# Designing a nanobody against 14 kDa phosphohistidine phosphatase

How can a binder cover aromatic rings and exposed backbone while also satisfying the acidic side chains beside them? This site on the 14 kDa phosphohistidine phosphatase presents all three. Burying nonpolar surface is generally favorable, but a polar group that loses its water needs a new partner.

The target sequence is: MAAAEAEALGRVADVEIDGGGVFKYVLLRVRPRRAGAAGKEVVRGHGWAEYHADIYDKAAAELERQGLDCECLGGGRISHQHEEKKIHVYGYSVGFGRANHSVTTEKLKAKYPDYEITWADEGY

The starting nanobody (VHH) sequence is: QLQLVESGGGLVQAGGSMRLSCAASRNIYRFVMGWHRQAPGKQRELVAKILSRSIKYADSVKGRFTISRDNTKNTVYLQMNSLKVEDTAVYYCAAVFEDSDEEYWGQGTQVTVSS

Structure prediction before any mutation:
């Protein structure tokens, strides 16, 4: 049971965001429900979401089926300019607060190593 | 456009339990729902809030109070256990619309904890 949850955690993508545009994102901490492991932080951002809670709810439901809990660490927006290889992370969620955008940026740099990735606390 | 009505307050002895309810006039899914309280001579303070599955509590009530909601009844609850005299206050239900600074408040319900 705990081993299966740890394996499931390893399969959770660090970053799932839309391929382009300006959209809401949340920073989530995912951890095994039964294990005492620290878990990991993951980024989820999608233009289909009207609210930050929509992204959180979808991710939480998917992870719960795998024995994983998740906590929303805050939100913001991502501007993903695919053709220019630029990403900008900014803003906040009214309901969840501002995510630590420096953490989000580190995750994004790992997935998009040839992009110019910047962040700011201001913006909306 | 959103009306909130609290109920369930009253007099209870220290160590006792009480459950507050907040009925909303429409769907509360898009709102940060919360309980605040104001003790005599003090500023109003957050007790608990809920948005989707995310729940936060004030440190002074962690482990004793539980916020929950029933989306089918558009109702938010506050279960208060192990009550202390310092929990005496008017308790207000509040809703904050996401991506807005619009706030909605109920009229409050008195909770009195006697020793």
């Amino acid at each position: 049971m705990a081993a299966a949850e740890a394996e499931a955690l390893g399969r959770v993508a660090d970053v799932e965001i839309d391929g382009g545009g300006v959209f809401k994102y949340v920073l989530l901490r995912v951890r095994p429900r039964r294990a005492g492991a620290a878990g990991k932080e993951v980024v989820r951002g999608h233009g289909w979401a009207e609210y930050h809670a929509d992204i959180y709810d979808k991710a939480a439901a998917e992870l719960e089926r795998q024995g994983l809990d998740c906590e929303c660490l805050g939100g913001g927006r991502i501007s993903h300019q695919h053709e220019e290889k630029k990403i900008h992370v900014y803003g906040y969620s009214v309901g969840f607060g501002r995510a630590n955008h420096s953490v989000t940026t580190e995750k994004l740099k790992a997935k998009y190593p040839d992009y110019e990735i910047t962040w700011a606390d201001e913006g909306y | 456009q959103l009306q909130l009505v609290e109920s369930g307050g009253g007099l209870v002895q220290a160590g006792g339990s009480m459950r507050l309810s907040c009925a909303a006039s429409r769907n509360i899914y898009r709102f940060v729902m919360g309980w605040h309280r104001q003790a005599p001579g003090k500023q109003r303070e957050l007790v608990a809030k809920i948005l989707s599955r995310s729940i936060k509590y004030a440190d002074s009530v962690k482990g004793r109070f539980t916020i929950s909601r029933d989306n089918t009844k558009n109702t938010v609850y506050l279960q208060m256990n192990s009550l202390k005299v310092e929990d005496t206050a008017v308790y207000y239900c509040a809703a904050v619309f996401e991506d807005s600074d619009e706030e909605y408040w109920g009229q409050g319900t008195q909770v009195t904890v006697s020793s």

All structures and binding outcomes here are computed predictions, and none is measured in an assay. Residues are numbered sequentially along each chain, without an antibody numbering scheme. Each trial mutates the parent, meaning the best binder so far.

In the starting model, the binder's CDR1 meets target Y51 and D54. CDR2 lies against a target helix and the loop bearing G95 and F96, with binder R53 and K56 forming salt bridges to target E64 and E71. CDR3 reaches target K24, Y51, H52 and Y124.

(1) The L51T variant is predicted to perform worse than the parent. In CDR2, L51 rests against target A53, G95 and F96. Threonine is shorter and brings a hydroxyl to this nonpolar patch, a plausible cost, although the variant has no reliable modelled pose.

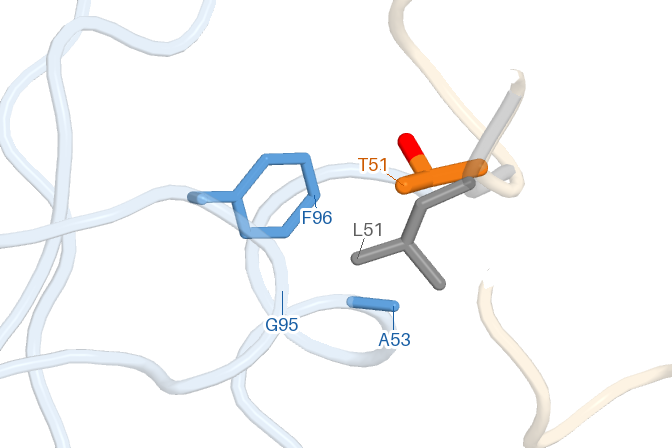
L51T is overlaid on the parent's pose near target A53, G95 and F96, with the old side chain gray, the new one orange and target residues blue. The close-ups each come from a single predicted structure, whose polar contacts are dashed; only those that persist from model to model count as bonds in the text.

(2) Predicted binding with L51V stays about level, so leucine remains. Valine keeps target G95 and F96 but loses A53, while binder V32 gains contact with target V94. Since valine resembles threonine in shape, nonpolar character seems to matter more here than length.

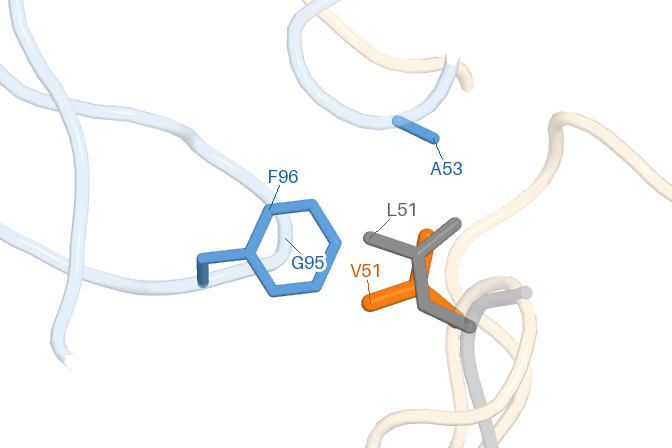
L51V is shown with target A53, G95 and F96.

(3) With S52N in place, the target is predicted to be engaged less well. The parent's CDR2 serine hydrogen-bonds to target D57. Asparagine can also donate a hydrogen bond, but its longer reach may not fit, and its placement is uncertain.

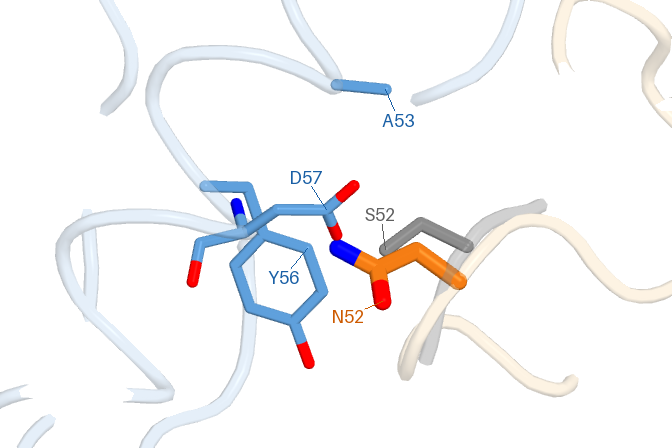
S52N is overlaid on the parent's pose near target A53, Y56 and D57.

(4) With L51F installed, the nanobody is predicted to be an inferior binder. No dependable pose emerges. Phenylalanine is nonpolar like leucine and valine, so its rigid ring may simply be too bulky beside target A53, G95 and F96.

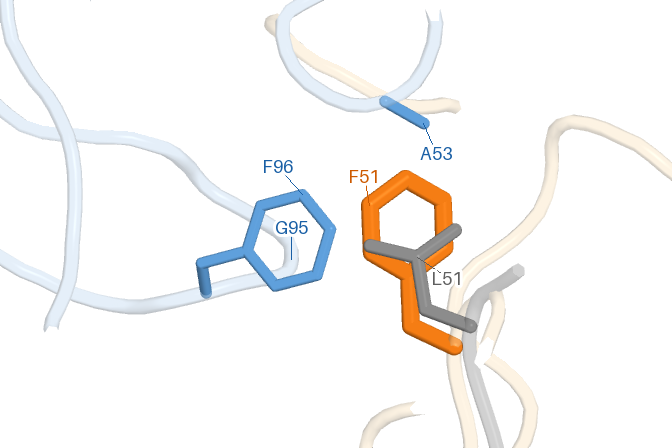
L51F is shown with target A53, G95 and F96.

(5) E98W is computed to be unfavorable for binding. In CDR3, E98 lies against target Y51 and hydrogen-bonds to the backbone of H52. Tryptophan adds bulk and removes the accepting oxygens. Either could matter, as the model cannot place the variant reliably.

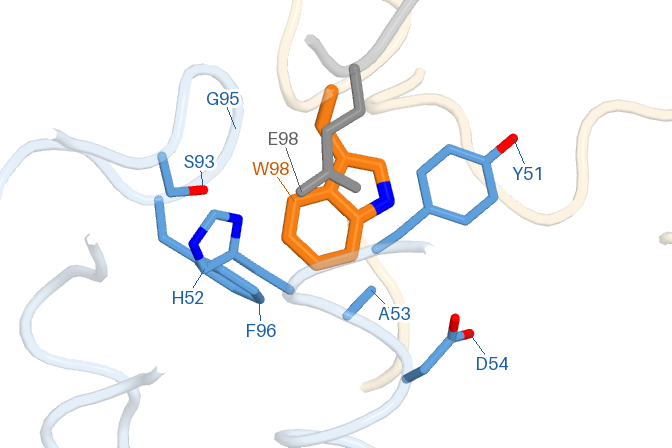
E98W is shown with target residues including Y51, H52 and F96.

(6) With S52Y, the binder is expected to bind less tightly. Tyrosine keeps a hydroxyl but carries it far beyond where serine meets target D57. The pose is unresolved, but this result and S52N together suggest limited room.

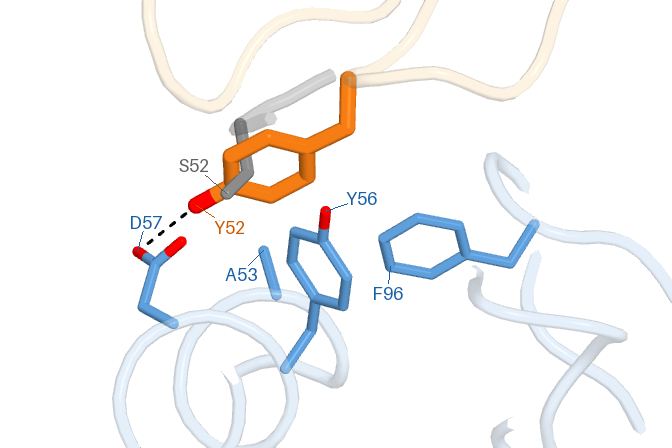
S52Y is shown with target A53, Y56, D57 and F96.

(7) The E98N variant is predicted to perform worse than the parent. Asparagine is polar but neutral and shorter than glutamate, so it may fail to reach the backbone of target H52. No trustworthy pose is available to check this.

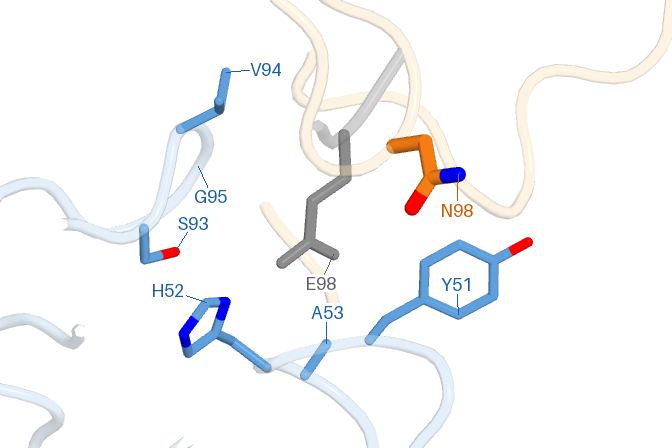
E98N is shown with target residues including Y51, H52 and A53.

(8) Predicted binding drops with S54H. In CDR2, S54 nestles against target Y56 and F96. An imidazole may fit poorly beside these two rings, although the variant's own contacts are uncertain.

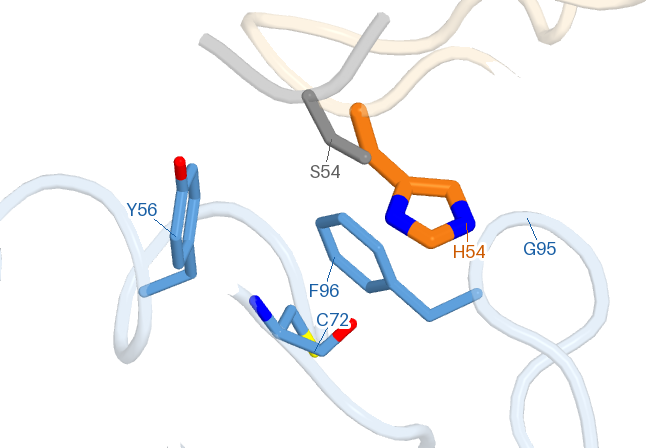
S54H is shown with target Y56, C72, G95 and F96.

(9) With S100V in place, the target is predicted to be engaged about as well as before. This CDR3 serine only grazes target V94 and Y124, which may explain the indifference. The variant's pose is uncertain, and serine stays.

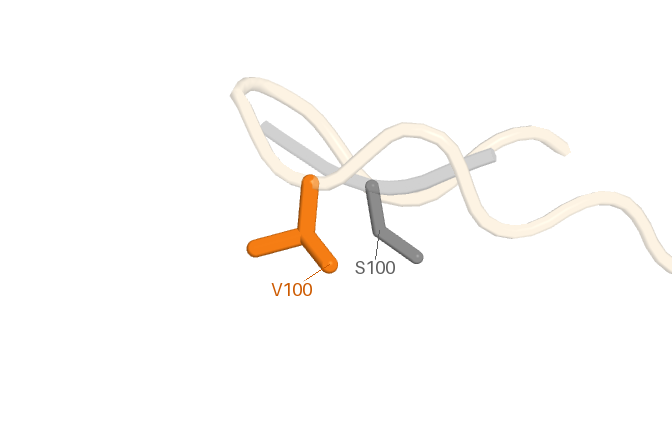
S100V is shown with no target residue close enough to draw.

(10) With E98L installed, the nanobody is modelled as an inferior binder. Leucine could in principle pack against target Y51, but its side chain cannot hydrogen-bond to H52. No clear pose results, yet the outcome suggests that packing alone is insufficient.

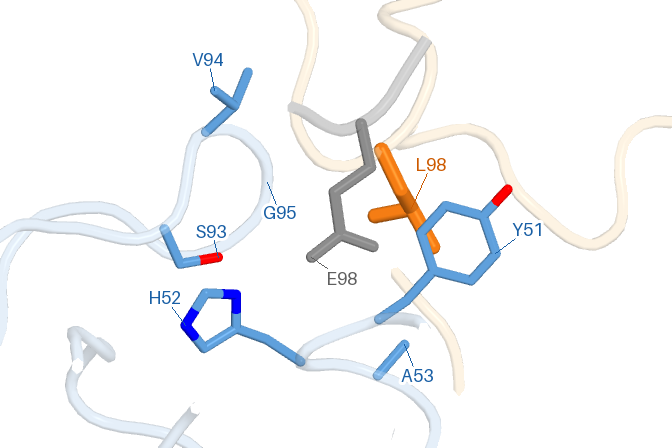
E98L is shown with target residues including Y51, H52 and V94.

(11) D99N is predicted to be strongly favorable for binding, and the variant becomes the parent. In CDR3, D99 forms a salt bridge with target K24 and uses its backbone to hydrogen-bond to target Y124. N99 instead hydrogen-bonds to the backbone of target E50 and lies against Y51. Binder R30 also gains packing with target D54, and binder E98 with target H52. The amide is nearly the same size as the carboxylate but can donate to a backbone carbonyl. That ability, with less negative charge near an acidic surface, may outweigh the lost salt bridge.

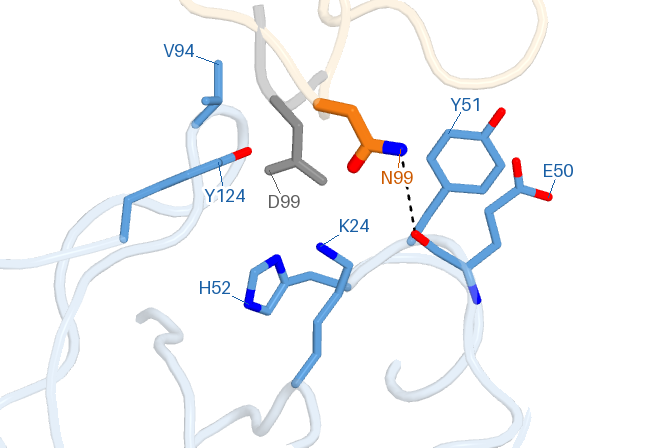
D99N is shown with target K24, E50, Y51, H52, V94 and Y124.

(12) With E98F, the binder is expected to bind far less tightly. In the new parent, E98 contacts target Y51 and H52 and hydrogen-bonds to the backbones of both H52 and A53. A phenyl ring can make neither bond, a likely reason for the loss, though the variant has no settled pose.

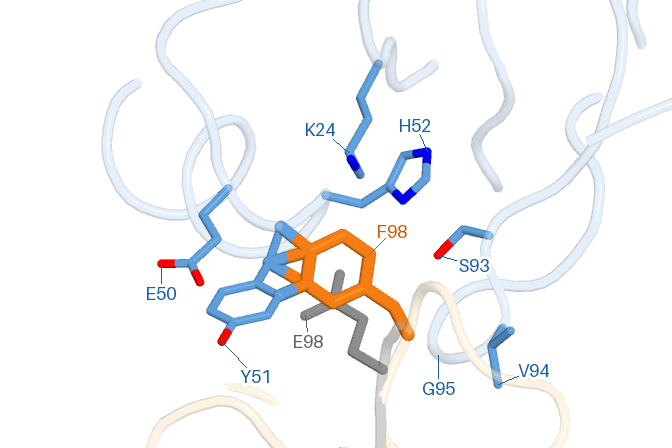
E98F is shown with target residues including E50, Y51 and H52.

(13) The F97H variant is predicted to perform on par with the parent, and phenylalanine is retained. Both rings lie against target Y51, suggesting that this CDR3 contact tolerates a change in ring polarity.

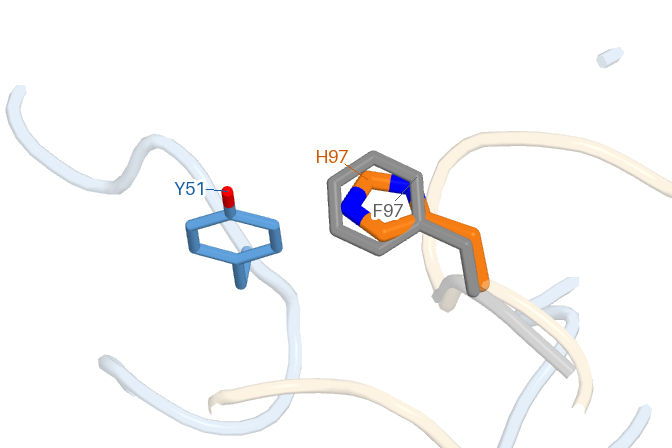
F97H is shown with target Y51.

(14) Predicted binding drops sharply with N99R. The compact amide that meets target E50 and Y51 gives way to a long cation, and the pose becomes unreliable. Arginine may be too large, or repelled by target K24. Removing the original negative charge is apparently not enough.

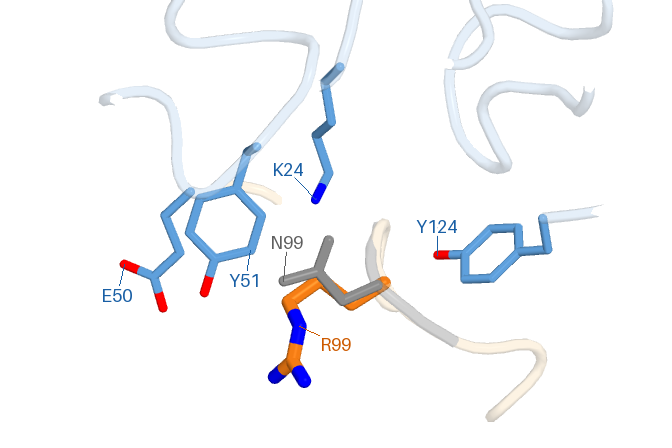
N99R is shown with target K24, E50, Y51 and Y124.

(15) With E98V in place, the target is predicted to be engaged far less well. Short, branched valine offers no side-chain acceptor to the backbone of target H52 and A53. Like the other replacements here, it leaves the pose undefined, pointing to a need for glutamate's reach and carboxylate.

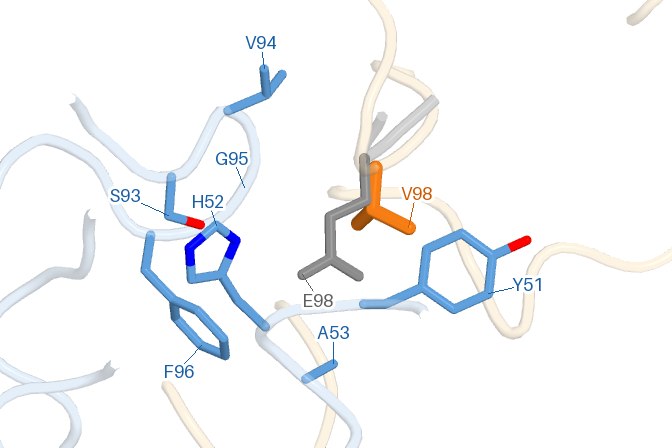
E98V is shown with target residues including Y51, H52 and A53.

(16) With S54N installed, the nanobody is predicted to be a superior binder, and the mutation joins D99N in the parent. Serine at this stage touches only target F96. Asparagine contacts target Y56, C72 and F96 and hydrogen-bonds to the C72 backbone. Binder S52 gains packing with target Y56, while binder R30 and R53 lose packing with target D54 and A60, respectively. The amide seems to reach a partner that serine misses, without the bulk of histidine.

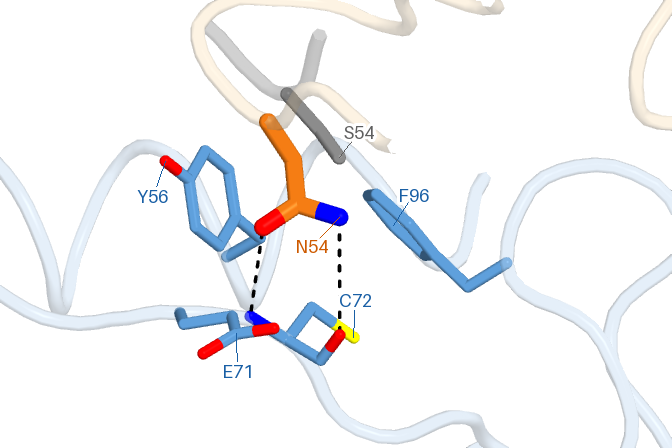
S54N is shown with target Y56, E71, C72 and F96.

(17) R30Y is computed to be unfavorable for binding. In CDR1, R30 lies against target Y51 and A53 and forms salt bridges with D54 and D57. Tyrosine preserves the packing and both touches and hydrogen-bonds to target D54, while binder Y29 gains a hydrogen bond to target D57. These neutral bonds apparently cannot replace a positive charge shared by two carboxylates.

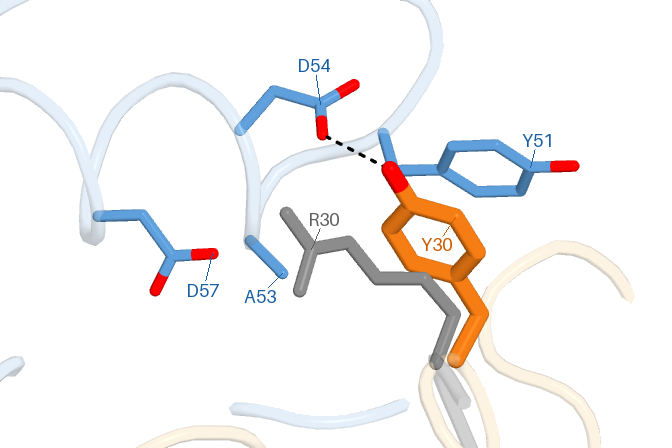
R30Y is shown with target Y51, A53, D54 and D57.

(18) With V96Y, the binder is expected to bind less tightly. This CDR3 valine only brushes target V94, and tyrosine finds no consistent partner on the target. The contacts do not explain the loss.

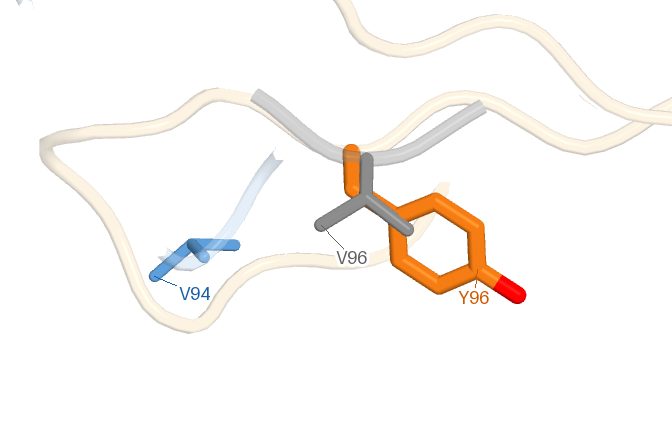
V96Y is shown with target V94.

(19) The V32L variant is predicted to perform better than the parent and is carried forward. Both side chains at this CDR1 position rest on target G95, and binder K56 gains packing with target E71. Leucine may cover the exposed glycine backbone more fully, but the nearly unchanged contacts leave the cause open.

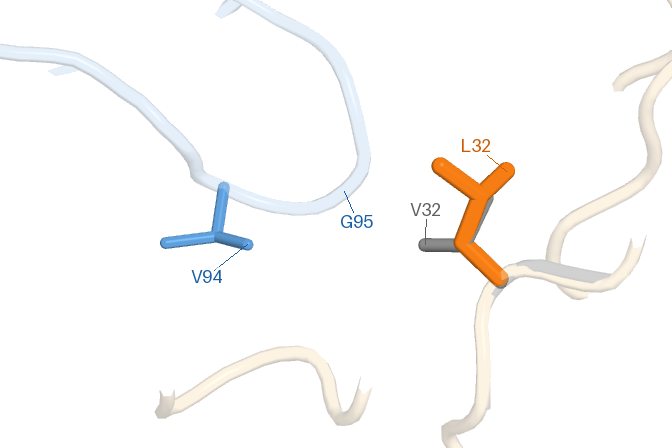
V32L is shown with target V94 and G95.

The best design is V32L+S54N+D99N, which is predicted to bind far better than the starting nanobody and has a confidently modelled interface.

Its sequence is: QLQLVESGGGLVQAGGSMRLSCAASRNIYRFLMGWHRQAPGKQRELVAKILSRNIKYADSVKGRFTISRDNTKNTVYLQMNSLKVEDTAVYYCAAVFENSDEEYWGQGTQVTVSS

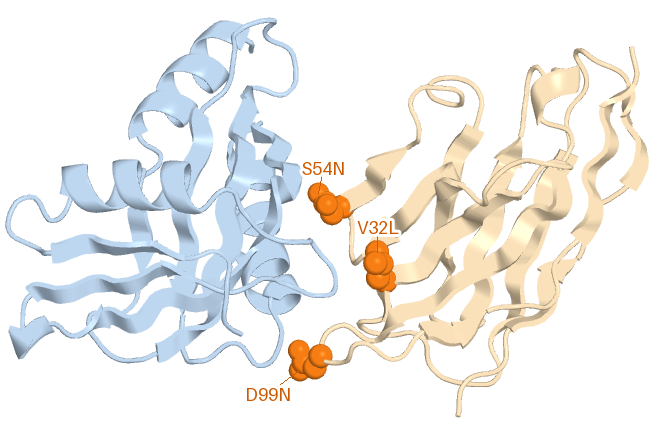
The final complex shows the target in pale blue and the binder in pale orange, with the side chains of V32L+S54N+D99N as orange spheres.

For this target, the predictions favor polar side chains sized to meet exposed backbone: binder E98 at target H52 and A53, binder N99 at target E50, and binder N54 at target C72. They also favor arginine at binder position 30, facing target D54 and D57, and a small serine at binder position 52. Binder R53 and K56 pair with target E64 and E71, although no trial tests them.

For packing, the predictions favor leucine at binder position 32 and leucine or valine at 51, over the target's G95 loop, and accept phenylalanine or histidine at 97 against target Y51. On the binder, they argue against rings at 30, 51, 52, 54 and 96, threonine at 51, asparagine at 52, either charged residue tried at 99, and every tested replacement of E98.